Client: The target is 7,8-dihydroneopterin aldolase from Maricaulaceae: MKLEPVRPGAAPAARPAHAGERTSVRVRGLRLEAEVGVYDSERGRRQPVRIDLTAEVDASAASPSGRLAEAVNYAALAETVRQIVLSRHHDLLEDLAQLIADTLFADPRITRLNLEIDKLTALDDADSVGVTLERWR

The starting nanobody, numbered sequentially along its chain, is: QVQLVQSGGGLVQAGGSLRLSCAASVRNFELYNMGWYRQAPGKQRELVADIFRGGITVYADSGKGRFTISRDNAKNTVYLQMNRLKPEDTAVYYCHALSLGYDGEKAWGQGTQVTVSS

The predicted pose of the binder on its target:
Amino acid sequence: MKLEPVRPGAAPAARPAHAGERTSVRVRGLRLEAEVGVYDSERGRRQPVRIDLTAEVDASAASPSGRLAEAVNYAALAETVRQIVLSRHHDLLEDLAQLIADTLFADPRITRLNLEIDKLTALDDADSVGVTLERWR
Amino acid sequence: QVQLVQSGGGLVQAGGSLRLSCAASVRNFELYNMGWYRQAPGKQRELVADIFRGGITVYADSGKGRFTISRDNAKNTVYLQMNRLKPEDTAVYYCHALSLGYDGEKAWGQGTQVTVSS
């Protein structure tokens, strides 16, 4: 017996907007082996970095089909960050953070971003060192 | 489904130029991150360049200053202009697409051989 494929259901019916409600999509603890840093000992090798990302989303801002704004895909966010980080050597974590933020904020559904980039082995007596970027529109 | 159809490529002498094209069969092309990767025999596929939603570009060090990625959202097409080609650029070049929508769809083009003779 051949089963009919399950049609993807229509997206859940849009909920009425709620005053005083905010939704964020996040990726925590993204671990990458990255080429970063300005010291000679950092060139030509990868080191462990950890990236934490929280993106506040406005579901109403970019929903011409009713689905695009409701479905900010955290796996696509993580993949975008991975592509940027692994593309080349980045001298300054601040510049890397700016590039990631510029790229993500091109999506009008994102209204606020908190981004942390940490080197995990840069100081022997610290758990990590890094930069934090917050951006909003 | 996203389909990516590549064109361009071929044999060129060192110092020459080639332009690769990749046409995407999608609605909302402007919402996709697009890129070019390459793979030489016996090596892993590596990034060449990305062009993200909104037009921000990122280049791998190997082609920086020589390669330019661009997109034409009206034609659903991404391009890679490769100048001052070196024998080390010899590889199969692949177009890549990543949807930023809820489906997270990824796709690869069929690959285009670029051969740079010395």

Consultant: All structures and binding outcomes here are computed, not measured.

Client: The binder's Tyr102, in CDR3, rests against target Ala71 and makes a backbone hydrogen bond to Asn73. Would the Y102M mutant be a stronger or a weaker candidate?

Consultant: Neither; the prediction is about equal. Methionine keeps both contacts, so the ring seems dispensable here. The starting design remains the running best.

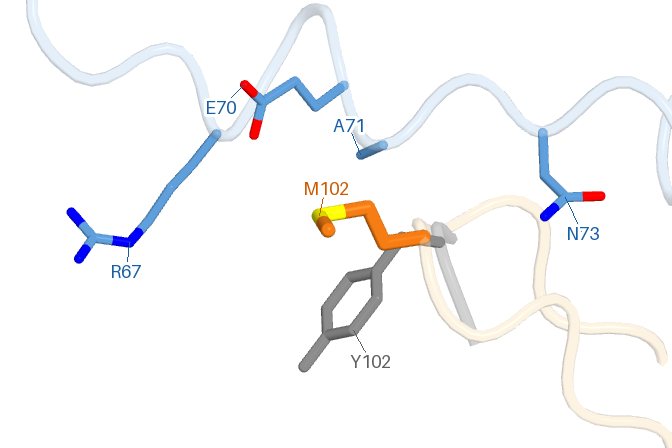
Y102M near target Ala71 and Asn73, with the old side chain gray, the new one orange and target residues blue. Dashes in these pictures mark polar contacts in a single prediction; the text follows the consensus of the predictions, so the two can differ.

Client: In CDR2, Phe52 lies against target Thr80, Gln83, Ile84 and Thr103, and Val58 against Ser87. Is F52Y with V58N and Y102V expected to keep, gain or lose binding?

Consultant: Likely to lose a great deal. No reliable binding position emerges. Adding polarity at two hydrophobic contacts may hurt, but the swaps cannot be separated.

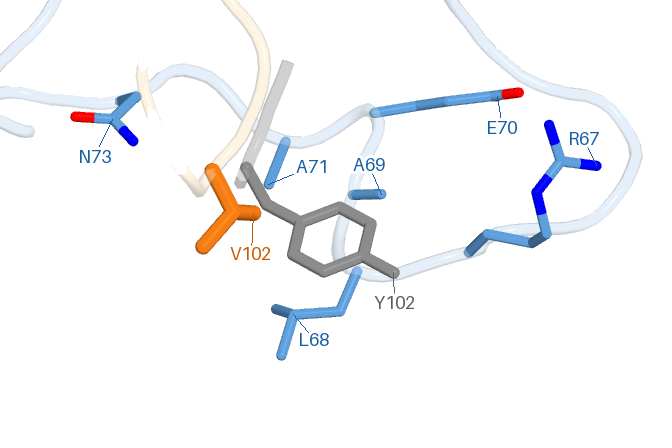
Y102V near target Leu68, Ala71 and Asn73.

Client: Gly101 in CDR3 only grazes target Ala71 and Asn73. Should I expect G101Y to boost binding?

Consultant: No, expect little change. Tyrosine reaches target Arg109, but the binder loses its contacts from Phe52 to Gln83, Val58 to Ser87 and Tyr102 to Asn73. Gains and losses may cancel.

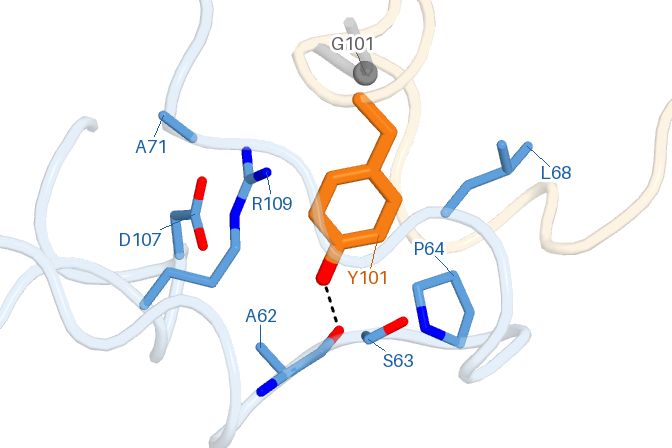
G101Y near target Ala71, Asp107 and Arg109.

Client: The binder's Tyr59 brushes target Ser87 and Arg88, and its Ser99 brushes Ala76. Would Y59S, S99R and Y102D, the last beside target Ala71, make a stronger or a weaker candidate?

Consultant: Weaker, the prediction suggests. The complex becomes uncertain, leaving no contacts to show whether the new charges or lost rings matter.

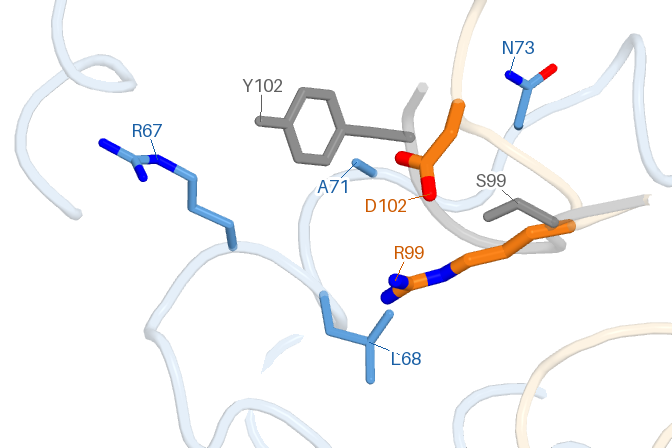
Y102D and S99R laid onto the earlier design's pose, near target Arg67, Ala71 and Asn73.

Client: Arg53 in CDR2 forms a salt bridge with target Asp107, while sitting near the like-charged Arg109. Is R53N with F52S and Y102W expected to keep, gain or lose binding?

Consultant: Likely to lose heavily, with no convincing docking. Stripping away the binder's Phe52 ring and Arg53 charge together is a plausible cause, though tryptophan could contribute.

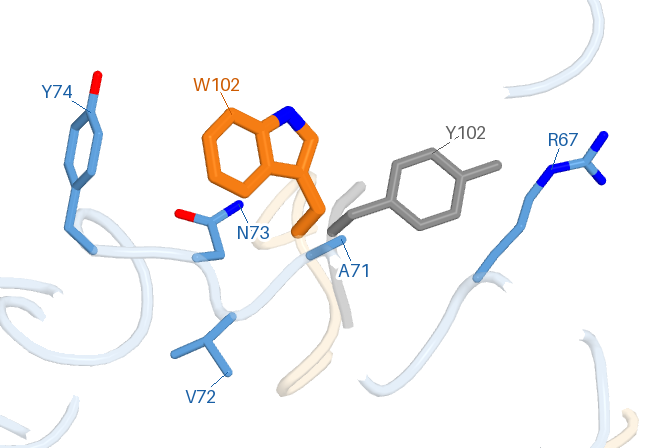
Y102W laid onto the earlier design's pose, near target Ala71, Asn73 and Tyr74.

Client: Gly54 in CDR2 makes only glancing contact with target Ala106. Should I expect G54S to boost binding?

Consultant: No, expect a steep decline. The model cannot place this mutant reliably, and so faint a contact does not explain why.

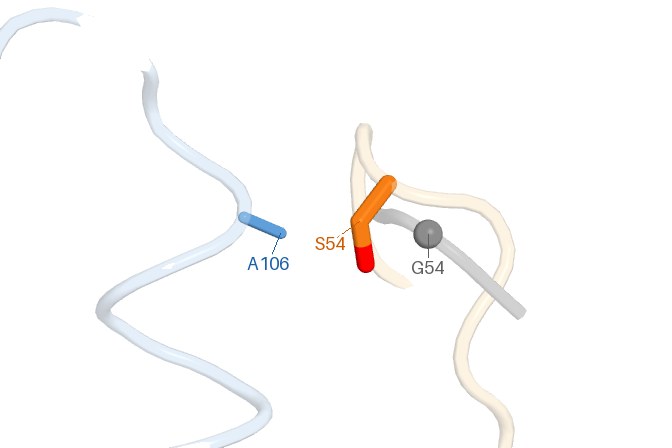
G54S near target Ala106.

Client: The binder's Ile56 leans on target Asp102 and Thr103, its Leu100 backbone hydrogen-bonds to Arg109, and its Arg53 pairs with Asp107. Would R53K, I56S and L100E make a stronger or a weaker candidate?

Consultant: Much weaker, by prediction, with no trustworthy arrangement. Lysine preserves the charge, but two greasy side chains turn polar, which may cost packing. No swap is isolated.

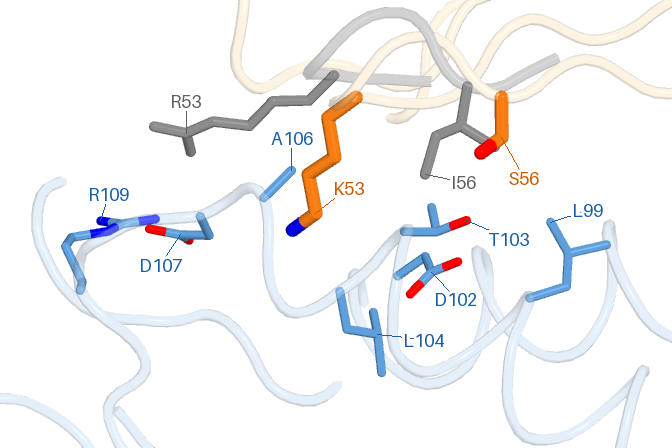
R53K and I56S near target Asp102, Thr103 and Asp107.

Client: Back to the binder's Phe52, among target Thr80, Gln83, Ile84 and Thr103. Is F52I alone expected to keep, gain or lose binding?

Consultant: Likely to lose a lot; the docking becomes unreliable. Hydrophobicity alone seems insufficient. A broad, flat ring probably spans these helical residues better than a shorter, branched chain.

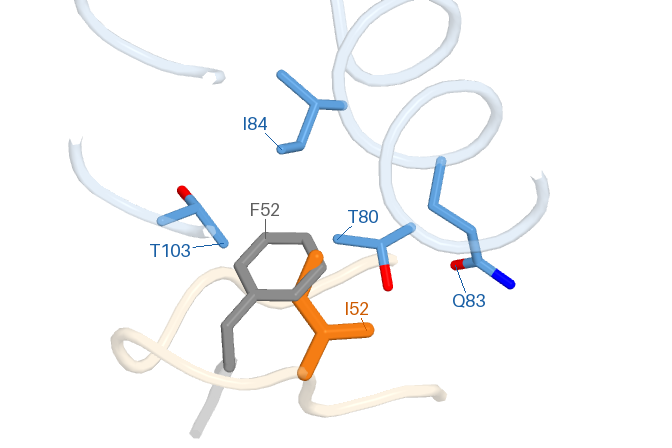
F52I near target Thr80, Gln83, Ile84 and Thr103.

Client: Asn33 in CDR1 hydrogen-bonds to target Thr80. Should I expect a boost from N33F with R53G and G54Q, beside target Asp107 and Ala106?

Consultant: No, expect about the same binding. Phe33 settles against Thr80 and Gln54 against Ala106, while Gly53 gives up the salt bridge. The binder's Leu31 gains target Pro108, and Leu100 gains Asn73 and Ala76, though some contacts to Gln83, Ser87 and Asn73 vanish. Apparently the salt bridge can be compensated for, and position 54 can hold a side chain in this setting.

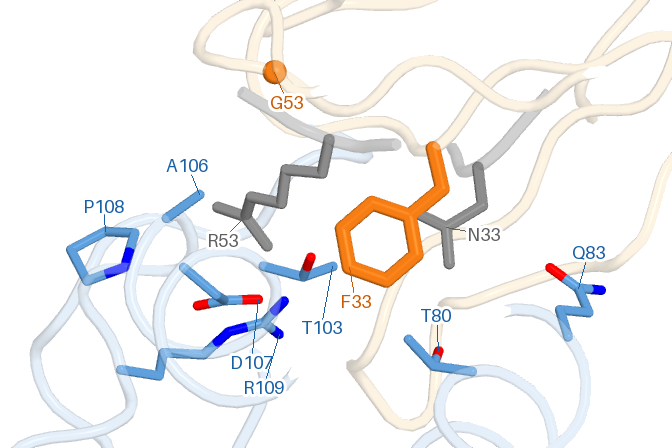
R53G and N33F near target Thr80, Asp107 and Arg109.

Client: Ser99 in CDR3 scarcely reaches target Ala76. Would S99G make a stronger or a weaker candidate?

Consultant: Weaker, it seems, with no dependable predicted complex. The contacts do not explain it; perhaps glycine loosens the loop.

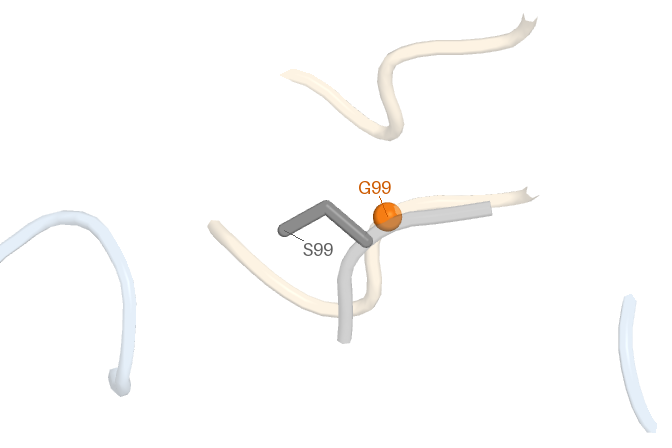
S99G, with no target residue close enough to be drawn.

Client: Asp50 in CDR2 just skims target Gln83. Is D50R expected to keep, gain or lose binding when joined by I56L, beside target Thr103, and Y59I, beside Ser87?

Consultant: Likely to lose badly, and its placement is uncertain. Arginine may be too bulky there, but either companion could be responsible.

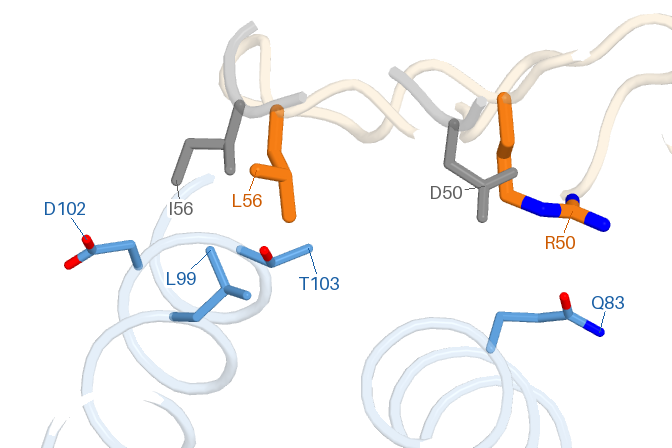
I56L and D50R near target Gln83, Leu99 and Thr103.

Client: Should I expect a boost from D50N alone, at that same faint contact with target Gln83?

Consultant: Yes, a large boost is likely. Asn50 now sits firmly against Gln83. It keeps aspartate's size but drops the charge, probably making it cheaper to bury beside a neutral amide. This becomes the running best.

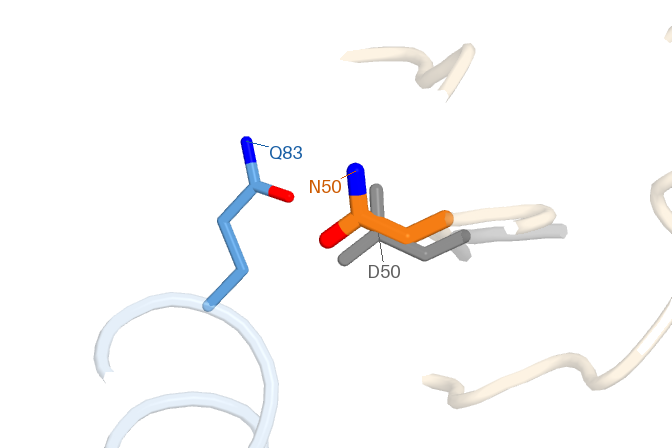
D50N near target Gln83.

Client: In that design, the binder's Val58 meets target Ser87, and Leu100 only skims Ala71, Asn73, Ala76, Thr80 and Arg109. Its Tyr102 touches Leu68 and bonds to Asn73. Would adding V58I, L100Y and Y102M make a stronger or a weaker candidate?

Consultant: Weaker, in the prediction. Ile58 shifts to target Leu99, and Tyr100 lies against Asp107 and Arg109, hydrogen-bonding to the latter. Met102 keeps the backbone bond but loses Leu68. The new contacts may not repay the lost ones.

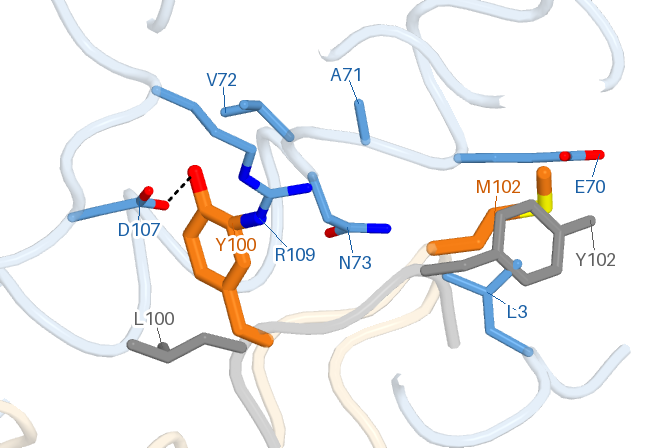
L100Y and Y102M near target Asn73, Asp107 and Arg109.

Client: Is Y102L alone, replacing the ring beside target Leu68, expected to keep, gain or lose binding?

Consultant: Likely to lose some. Leucine retains Leu68 and the Asn73 bond and even adds Ala71, so the contacts leave this unexplained. The binder keeps Tyr102.

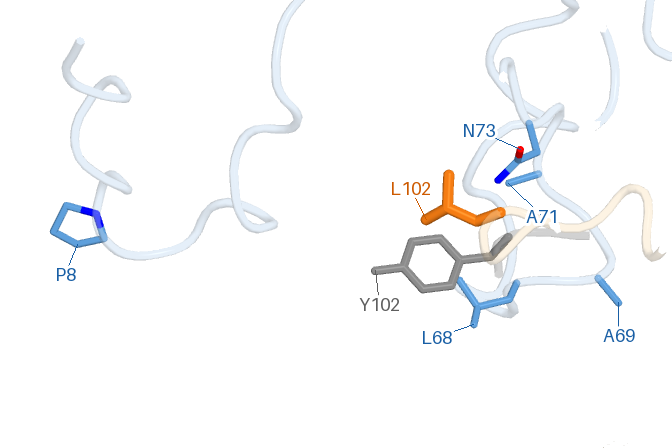
Y102L near target Leu68, Ala71 and Asn73.

Client: In the running best, the binder's Gly101 backbone hydrogen-bonds to target Asn73. Should I expect a boost from G101D with V58I and L100Y?

Consultant: Yes, a boost is likely, and all three carry forward. Asp101 forms a salt bridge with target Arg109, and Ile58 covers Ile84 and Ser87. Tyr100 nestles among Ala76, Leu77, Thr80, Leu104 and Asp107, hydrogen-bonding to Thr80 and, backbone to backbone, to Asn73. The binder's Asn50 also gains a hydrogen bond to Gln83.

The earlier mutant sharing V58I and L100Y placed tyrosine against Arg109. Perhaps aspartate occupies that arginine and frees the ring for a more hydrophobic site, but the mutants also differ at position 102, so credit stays shared.

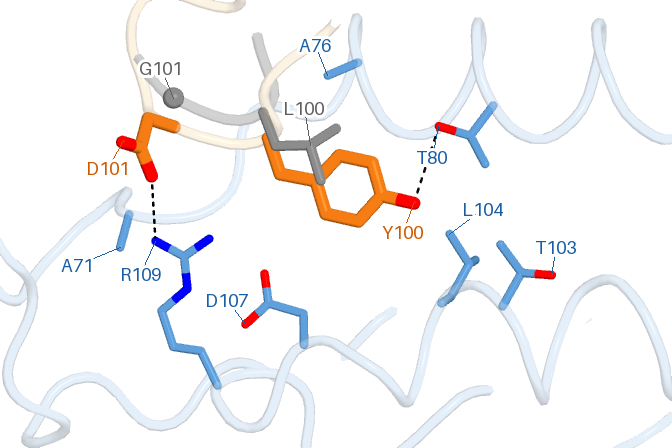
L100Y and G101D near target Ala76, Thr80, Leu104 and Arg109.

Client: The binder's Ile56 still rests on target Asp102 and Thr103. Would I56L alone make a stronger or a weaker candidate?

Consultant: Weaker is the prediction, so isoleucine stays. Leucine keeps Asp102 but trades Thr103 for target Leu99. Branching close to the backbone probably fits this helix surface better.

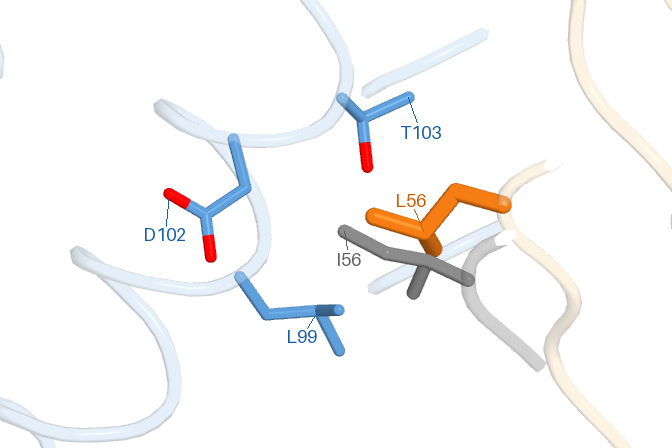
I56L near target Leu99, Asp102 and Thr103.

Client: Here the binder's Leu31, in CDR1, touches target Pro64, its Tyr102 backbone bonds to Asn73, and its Asp103 has no lasting contact. Is L31N with Y102M and D103G expected to keep, gain or lose binding?

Consultant: Likely to gain, making it the running best. Met102 lies along target Ala71 and Asn73, with a backbone-to-backbone bond to Ala71. Asn31 and Gly103 make no steady contact, and Tyr100 loses its Thr80 hydrogen bond. Glycine may let CDR3 settle closer, but no swap is isolated.

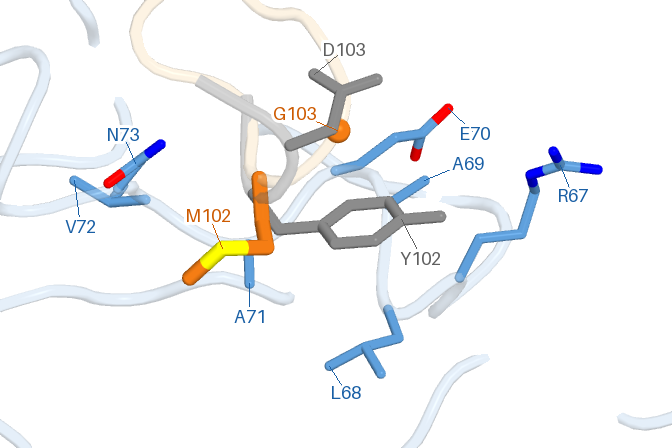
Y102M and D103G near target Ala71, Val72 and Asn73.

Client: Which design is best overall?

Consultant: That last mutant, carrying L31N, D50N, V58I, L100Y, G101D, Y102M and D103G. It has a confidently modelled interface and far better predicted binding than the start.

Its sequence is: QVQLVQSGGGLVQAGGSLRLSCAASVRNFENYNMGWYRQAPGKQRELVANIFRGGITIYADSGKGRFTISRDNAKNTVYLQMNRLKPEDTAVYYCHALSYDMGGEKAWGQGTQVTVSS

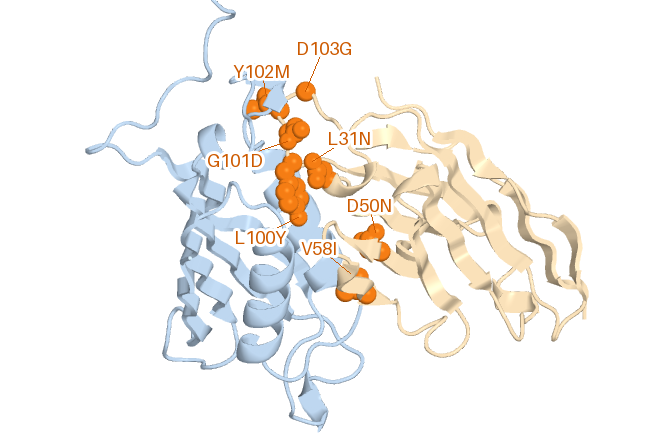
The final complex, with the target pale blue, the binder pale orange and side chains that differ from the start as orange spheres.

Client: What does this target want from a binder?

Consultant: Against the target helix bearing Thr80, Gln83, Ile84 and Ser87, the predictions favor phenylalanine at binder position 52 and a neutral amide at 50, the clearest single gain. Asn33 and Tyr37 add hydrogen bonds, with Leu47 and Ile58 providing hydrophobic cover. Nearby, isoleucine at 56 suits target Asp102 and Thr103.

In CDR3, they favor a combination: tyrosine at 100 among target Ala76, Leu77 and Leu104, an acid at 101 facing Arg109, and backbone bonds to Ala71 and Asn73. Methionine at 102 suits some settings. The binder's Arg53 complements target Asp107, though it appears replaceable alongside other changes.

The predictions argue against F52I, G54S, I56L, S99G and Y102L as lone swaps. They also favor caution with several simultaneous changes around CDR2, which often leave no reliable complex.